# Shaping a minibinder for a phosphate-binding protein

The target is the substrate-binding protein of a phosphate ABC transporter from Verrucomicrobiota, possibly a single domain of it. The site comprises a helix bearing arginines and hydrophobic side chains, a glycine-rich loop and a short strand.

Target sequence: MKKFFLHVALIALASGLCTSLHAEPVLAAHPGLKEKNLDADDMKAVLLGKRVTLGDTRVIIIIAKTGDAQEAFLKDHVGMTTSQFQTHWRRLFMTGGGSAPKVVETEADACKLAAETPGAITVADSAAVTNGLISLGK

Starting 70-residue binder: MTKKEFIKILKKMLKKAGDQPFPKRFLKRMIKMLEDGDYDIEEAIDDLEWFKEKYPDAREFVKELLEEIQ

The two are predicted to dock like this:
């Protein structure tokens, strides 16, 4: 009986440990945004520029040129690569929608710029979300 | 061709657009993105081709612009 409990505990710990070791992509925002915990439909609408404000604040999209968390999140939530997402926002801006997207090199740079930019939203690894950024959802 | 030379062509075409708001807005915003950073001529040409295809009323204007680039 003690051996069976130890095996079950080890499997549960390993499963939990694997989950804990996997950093998750999140939709991160400047801390001045008042709206929090967007559902999947709201996150998609914001990411696609169908919704250009959150509360009274105009959304500014920050895109990292590289980043596995961003790539995974965009594929999962909007079905786009990072390159397709950049093209989408660029064309949206040029035809009269949304604010001009901000493009930076890395997810860390995107988080740094987001912390300095009222209305900014970016996608980053949860481990990169520091210094007062808030999470809008995952 | 340099990005500065490309922007000069866009500004020339912007003047030719006159008071037509749709091609004018597109070009103004393209110029802004070229000036602001990580947007290159190859991407801009792709966006011009896309604009031409999506908006038939702008097709002849964009054709003339692309000819100026050659």
């Amino acid at each position: 009986m003690k051996k069976f409990f130890l095996h079950v505990a080890l499997i549960a710990l390993a499963s939990g440990l694997c989950t804990s070791l996997h950093a998750e992509p999140v939709l991160a925002a400047h801390p001045g945004l008042k709206e929090k915990n967007l559902d999947a439909d709201d996150m998609k609408a914001v990411l696609l520029g169908k919704r250009v404000t959150l509360g009274d604040t105009r959304v500014i999209i920050i895109i990292a040129k590289t980043g596995d968390a961003q790539e995974a999140f965009l594929k999962d939530h909007v079905g786009m690569t990072t390159s397709q997402f950049q093209t989408h926002w660029r064309r949206l801006f040029m035809t009269g929608g949304g604010s001009a997207p901000k493009v930076v090199e890395t997810e860390a740079d995107a988080c740094k710029l987001a912390a300095e930019t009222p209305g900014a939203i970016t996608v980053a690894d949860s481990a990169a979300v520091t210094n007062g950024l808030i999470s809008l959802g995952k | 061709m340099t990005k500065k030379e490309f922007i000069k062509i866009l500004k020339k075409m912007l003047k030719k657009a006159g008071d037509q708001p749709f091609p004018k807005r597109f070009l103004k915003r393209m110029i802004k993105m070229l000036e602001d950073g990580d947007y290159d001529i190859e991407e801009a040409i792709d966006d011009l081709e896309w604009f031409k295809e999506k908006y038939p009323d702008a097709r002849e204007f964009v054709k003339e612009l692309l000819e100026e680039i050659q």

All structures here are computed, and each outcome comes from comparing predicted interfaces rather than from measurement. Every mutant is made from, and compared with, the working design, meaning the best so far. Among the residues named, those numbered 60 and above are the target's and the rest are the binder's.

## Binder helix 2 and its neighbours

Binder Met33 lies against target Arg90 and Phe93, Asp36 has no lasting contact, and Asp38 pairs with Lys65 and touches Val103. Does Met33→Leu + Asp36→Glu + Asp38→Asn enhance affinity?

Yes, predicted affinity is enhanced, and this becomes the working design. Leu33 additionally reaches Met94, Glu36 grazes Pro101, and Asn38 hydrogen-bonds to Lys65 and the Val103 backbone. Added packing or hydrogen bonding could be responsible.

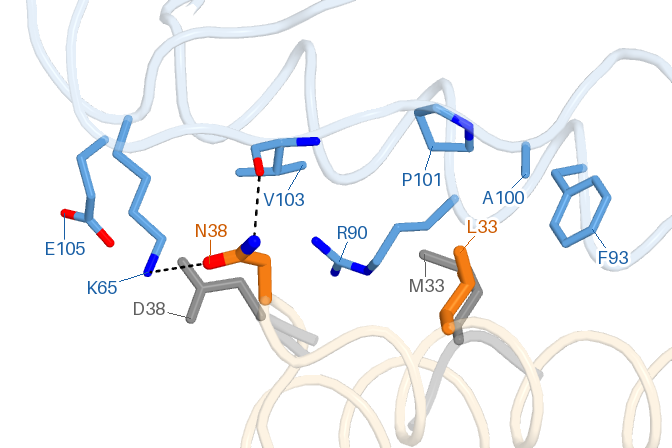
Met33→Leu and Asp38→Asn near target Lys65, Phe93 and Val103, with old side chains gray, new ones orange and target residues blue. Here and below, any dashes link polar atoms that lie close in one sampled model; the text follows the consensus of the predictions, so the two can differ.

Arg25 touches target Gly96, while Arg29 rests on Phe93 and Met94 and hydrogen-bonds to the Phe93 backbone. Does Arg25→Ala + Arg29→Leu weaken or strengthen binding?

It greatly weakens predicted binding. Ala25 loses contact, Leu29 keeps only the packing, and Lys32 and Leu33 leave Phe93. The missing hydrogen bond probably helped seat the helix.

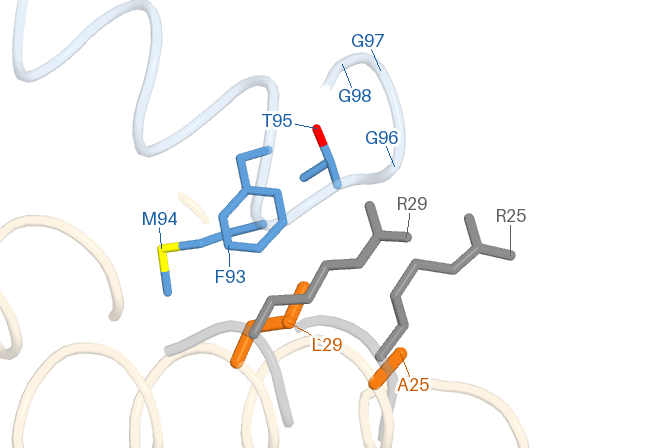
Arg25→Ala and Arg29→Leu beside target Phe93, Met94 and Gly96.

Glu43 forms a salt bridge with target Arg90, and Arg25 meets Gly96. What happens to affinity with Arg25→Gly + Glu43→Ile?

Computed affinity holds steady, so the working design stays. Gly25 only brushes Met94, and Ile43 hardly reaches Arg90, suggesting that neither original side chain is essential.

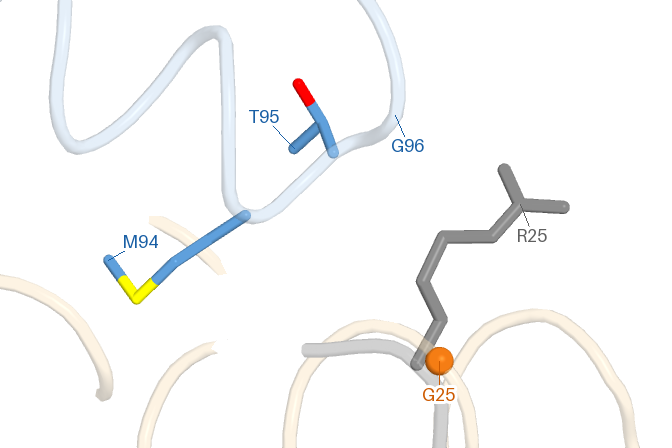
Arg25→Gly near target Met94, Thr95 and Gly96.

Arg29 bonds to the target's Phe93 backbone, and Leu33 covers Arg90, Phe93 and Met94. Is Arg29→Met + Leu33→Tyr affinity-enhancing, affinity-reducing or neutral?

It is predicted to be affinity-reducing. Met29 packs without the hydrogen bond, Tyr33 misses Phe93, and Asn38 releases Val103. Arg25 takes over the Phe93 bond, perhaps softening the loss.

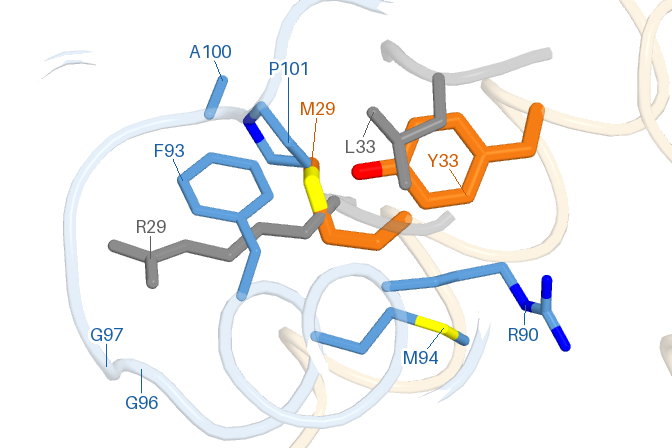
Arg29→Met and Leu33→Tyr facing target Arg90, Phe93 and Met94.

## Along the target helix

Met13 has no stable target contact, Arg25 touches Gly96, and Tyr39 leans on Arg90. Does Met13→Tyr + Arg25→Met + Tyr39→Lys improve on the working design?

No, modelled affinity is much diminished. Tyr13 stays clear, Met25 touches Thr95 and Gly96, and Asn38 loses Val103. Lys39 lies against Arg90 and Met94, where repulsion from the arginine is a likely problem.

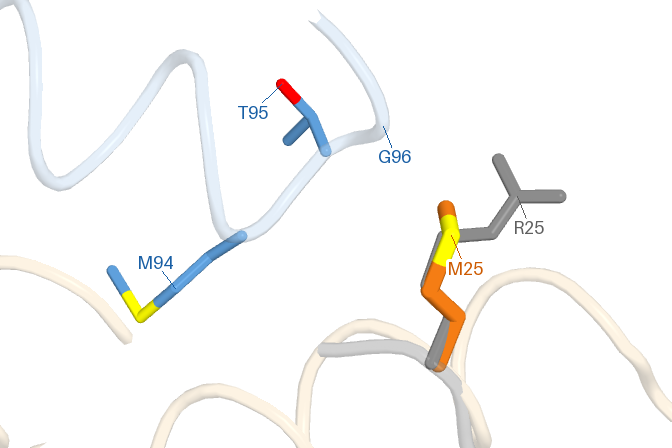
Arg25→Met beside target Met94, Thr95 and Gly96.

Tyr39 contacts target Arg90, Asp47 forms salt bridges with Arg90 and Arg91, and Tyr55 rests on Thr95. Does Tyr39→Glu + Asp47→Leu + Tyr55→Arg tighten or loosen binding?

Predicted binding loosens. Glu39 gains a salt bridge to Arg90, but Leu47 offers only packing, Arg55 loses contact, and Arg29 and Asn38 lose their bonds to the target backbone. The new charge pair apparently cannot compensate.

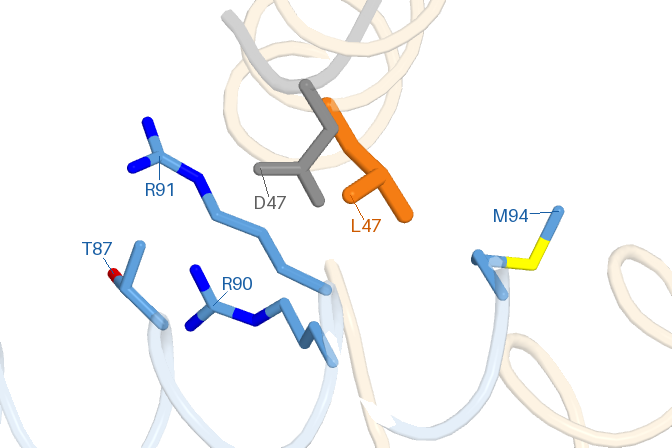
Asp47→Leu near target Arg90, Arg91 and Met94.

Arg25 sits against target Gly96, while Ala58 makes no lasting contact. How does affinity respond to Arg25→Met + Ala58→Tyr?

Predicted affinity rises, and both mutations join the working design. Met25 spans Thr95 and Gly96, while Tyr58 stays off the target. The added packing is a plausible cause, though neither mutation is tested alone.

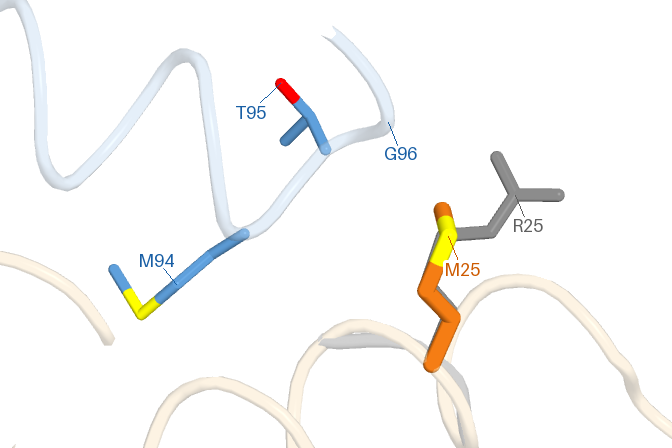
Arg25→Met against target Thr95 and Gly96.

Arg29 holds the target's Phe93 backbone, and Trp50 lies across Arg91 and Thr95. Is Arg29→Glu + Trp50→Asp helpful, harmful or neutral?

It is predicted to be very harmful. No reliable bound arrangement emerges, so the new contacts are unknown. Removing both a hydrogen-bond donor and a broad aromatic surface may explain this.

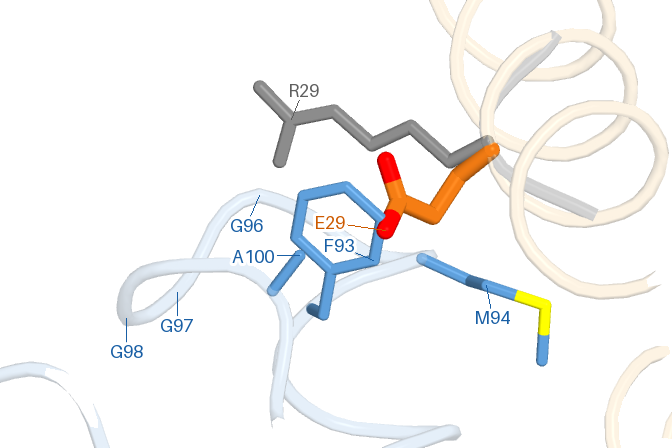
Arg29→Glu, laid onto the earlier design's pose, near target Phe93 and Met94.

Phe22 and Phe51 both touch target Thr95, and Glu43 pairs with Arg90. Does Phe22→Ala + Glu43→Asp + Phe51→Arg enhance affinity?

No, computed affinity is diminished. Ala22 loses Thr95, Arg51 scarcely reaches it, and the shorter Asp43 touches Arg90 without a salt bridge. Lost aromatic packing may be the main cost, even though Phe26 now meets Thr95.

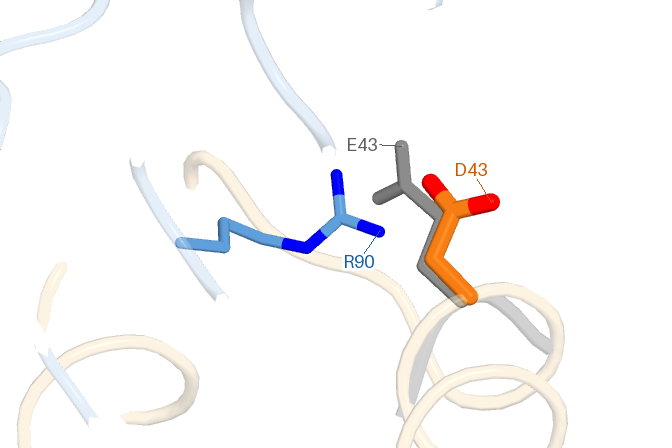
Glu43→Asp beside target Arg90.

Arg29 combines its Phe93 hydrogen bond with packing against target Phe93 and Met94. Does Arg29→Trp alone weaken or strengthen binding?

It sharply weakens modelled binding. Trp29 touches both residues but lacks the bond, and contacts made by Lys32, Glu36 and Asn38 also break. Bulk seems no substitute for arginine's long, flexible donor.

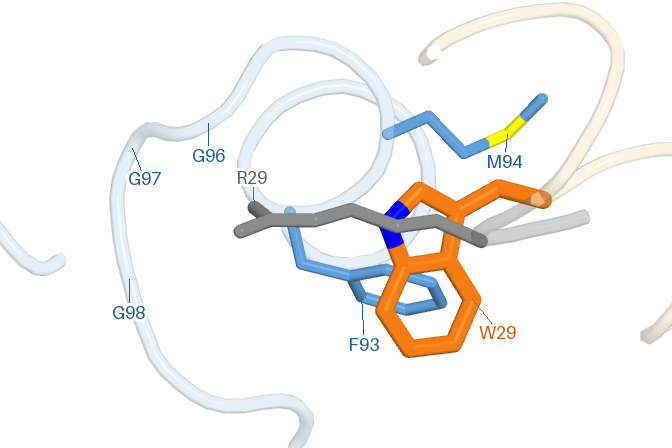
Arg29→Trp near target Phe93, Met94 and Gly96.

## Around the acidic face of binder helix 3

Phe22 meets target Thr95, Asp46 skims Arg91, and Asp47 bridges Arg90 and Arg91. What does Phe22→Tyr + Asp46→Lys + Asp47→Thr do to affinity?

Predicted affinity falls. Tyr22 and Lys46 keep similar contacts, but the salt bridges from positions 47 and 43 vanish. A less negative surface probably suits the target's arginines poorly.

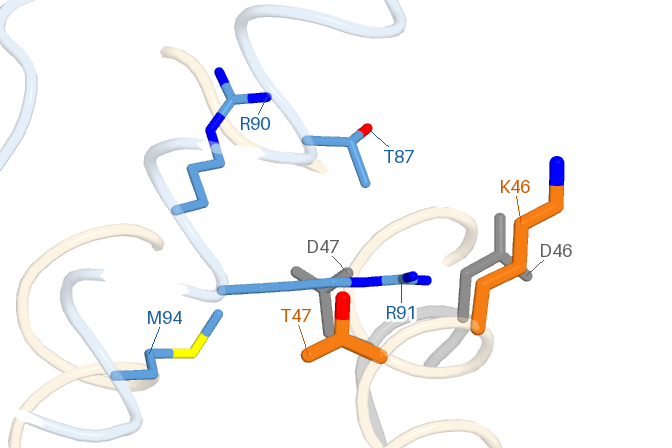
Asp46→Lys and Asp47→Thr facing target Arg90, Arg91 and Met94.

With Arg29 bonded to target Phe93 and Asp47 paired with both arginines, is Arg29→Glu + Asp47→Glu affinity-enhancing, affinity-reducing or neutral?

It is strongly affinity-reducing in the prediction, and the binder's placement is too uncertain to assign contacts. Every Arg29 replacement fares badly, so the longer acid at 47 cannot be judged separately.

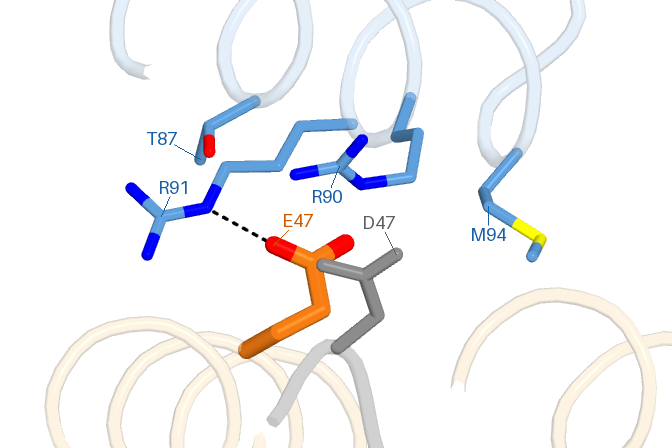
Asp47→Glu near target Arg90 and Arg91.

Glu43 touches target Arg90 and pairs with its charge. Does Glu43→Gln improve affinity?

No, predicted affinity is comparable, and Glu43 stays. Gln43 retains the packing without the salt bridge, suggesting that this bridge adds little.

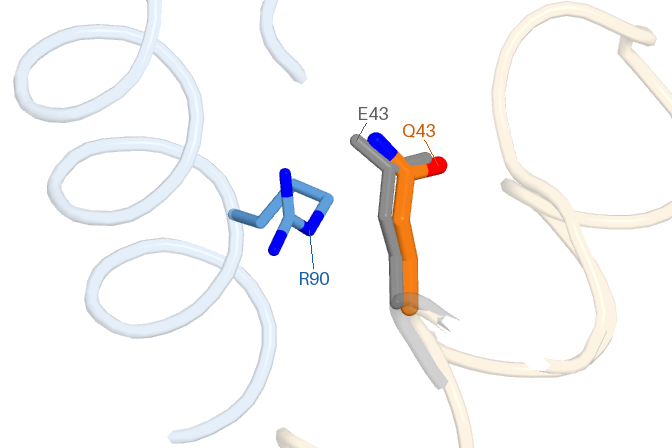
Glu43→Gln beside target Arg90.

Glu42 has no persistent target contact. Does Glu42→Asp weaken or strengthen binding?

Neither: computed binding is steady, and the mutation is not kept. Asp42 also stays clear of the target. Binder Glu36 loses a salt bridge to Lys102 at no apparent cost.

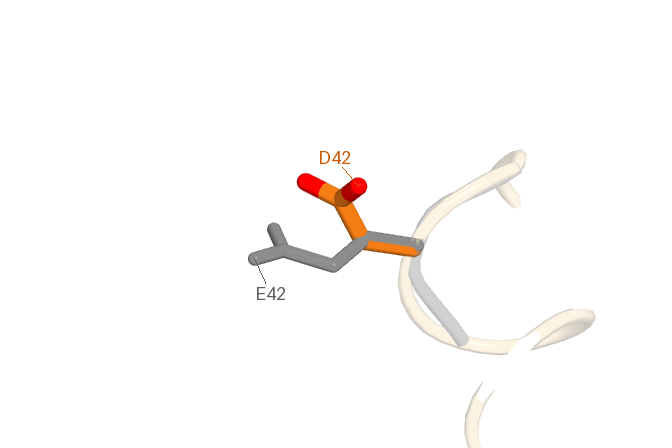
Glu42→Asp, with no target residue close enough to draw.

## The binder's loops and flanking helices

Glu36 pairs with target Lys102, while Asn38 hydrogen-bonds to Lys65 and the Val103 backbone. What happens to affinity with Glu36→Tyr + Asn38→Trp?

Modelled affinity holds steady, leaving the working design unchanged. Tyr36 grazes Ala100 and Pro101, and Trp38 covers Arg90, Pro101 and Val103. New packing may offset the lost polar contacts.

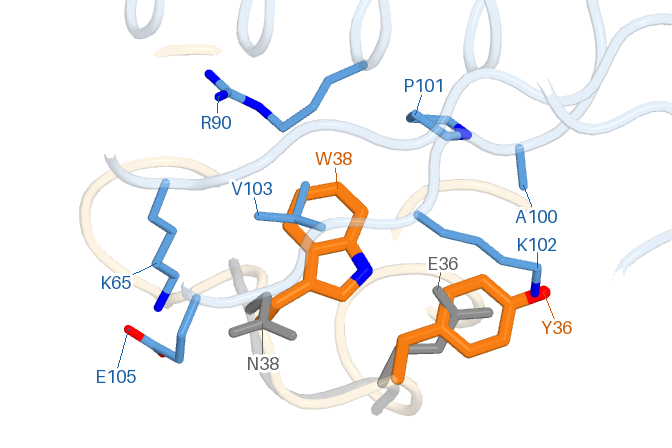
Glu36→Tyr and Asn38→Trp near target Arg90, Pro101, Lys102 and Val103.

Tyr39 rests against target Arg90. Does Tyr39→Met count as enhancing, reducing or neutral?

It is predicted to be affinity-enhancing and enters the working design. Met39 contacts both Arg90 and Met94, Leu33 reaches Pro101, and Asn38 bonds to the Pro101 backbone. Lysine at 39 touches the same pair, so methionine's advantage is probably flexible packing without a positive charge.

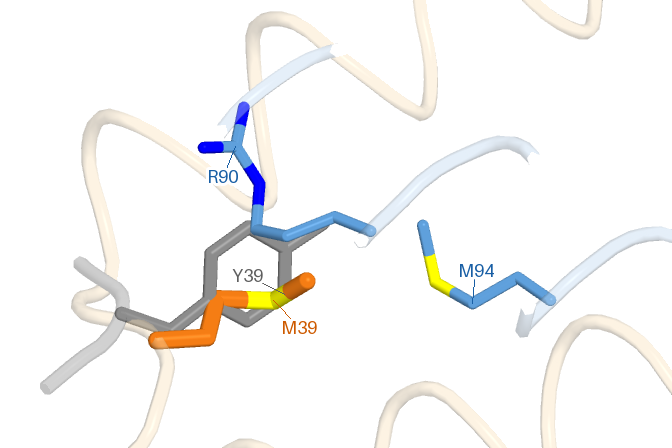
Tyr39→Met against target Arg90 and Met94.

Glu43 pairs with target Arg90, Asp46 brushes Arg91, and Tyr55 touches Thr95. Does Glu43→Arg + Asp46→Gln + Tyr55→Leu enhance affinity?

No, predicted affinity is greatly diminished, and the binder shifts. Arg43 bonds to the Ala100 backbone, Gln46 skims Lys102 and Val103, and Leu55 lands on Arg90. Charge repulsion may push helix 3 from its earlier place.

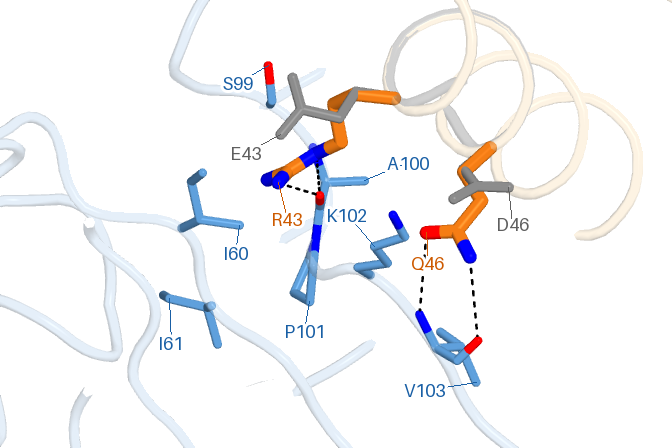
Glu43→Arg and Asp46→Gln near target Ala100, Lys102 and Val103, with the old binder laid onto the new pose.

## The whole interface

The best design carries Arg25→Met + Met33→Leu + Asp36→Glu + Asp38→Asn + Tyr39→Met + Ala58→Tyr. It is predicted to bind far better than the starting design, with a confidently modelled interface.

Final sequence: MTKKEFIKILKKMLKKAGDQPFPKMFLKRMIKLLEEGNMDIEEAIDDLEWFKEKYPDYREFVKELLEEIQ

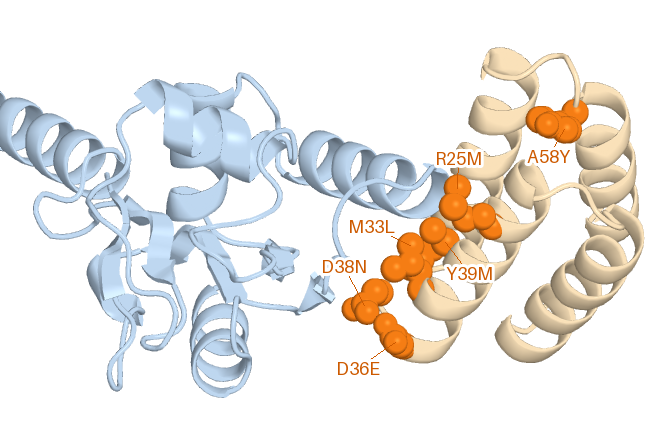
The final complex, with the target pale blue, the binder pale orange and side chains that differ from the start as orange spheres.

The predictions favor arginine at binder position 29, bonded to the target's Phe93 backbone. They also favor aspartate at 47, paired with Arg90 and Arg91, although that evidence comes only from combined mutations.

Around these, they favor hydrophobic cover for the target helix: methionine at 39 and, less certainly, leucine at 33, methionine at 25 and aromatics such as Phe22, Trp50 and Tyr55 around target Thr95. Position 38 can meet the target strand through either hydrogen bonds or packing, and position 43 tolerates neutral side chains. The changes to avoid are replacing Arg29, removing the acid at 47, stripping aromatics from around Thr95, and placing positive charge near the target's arginines.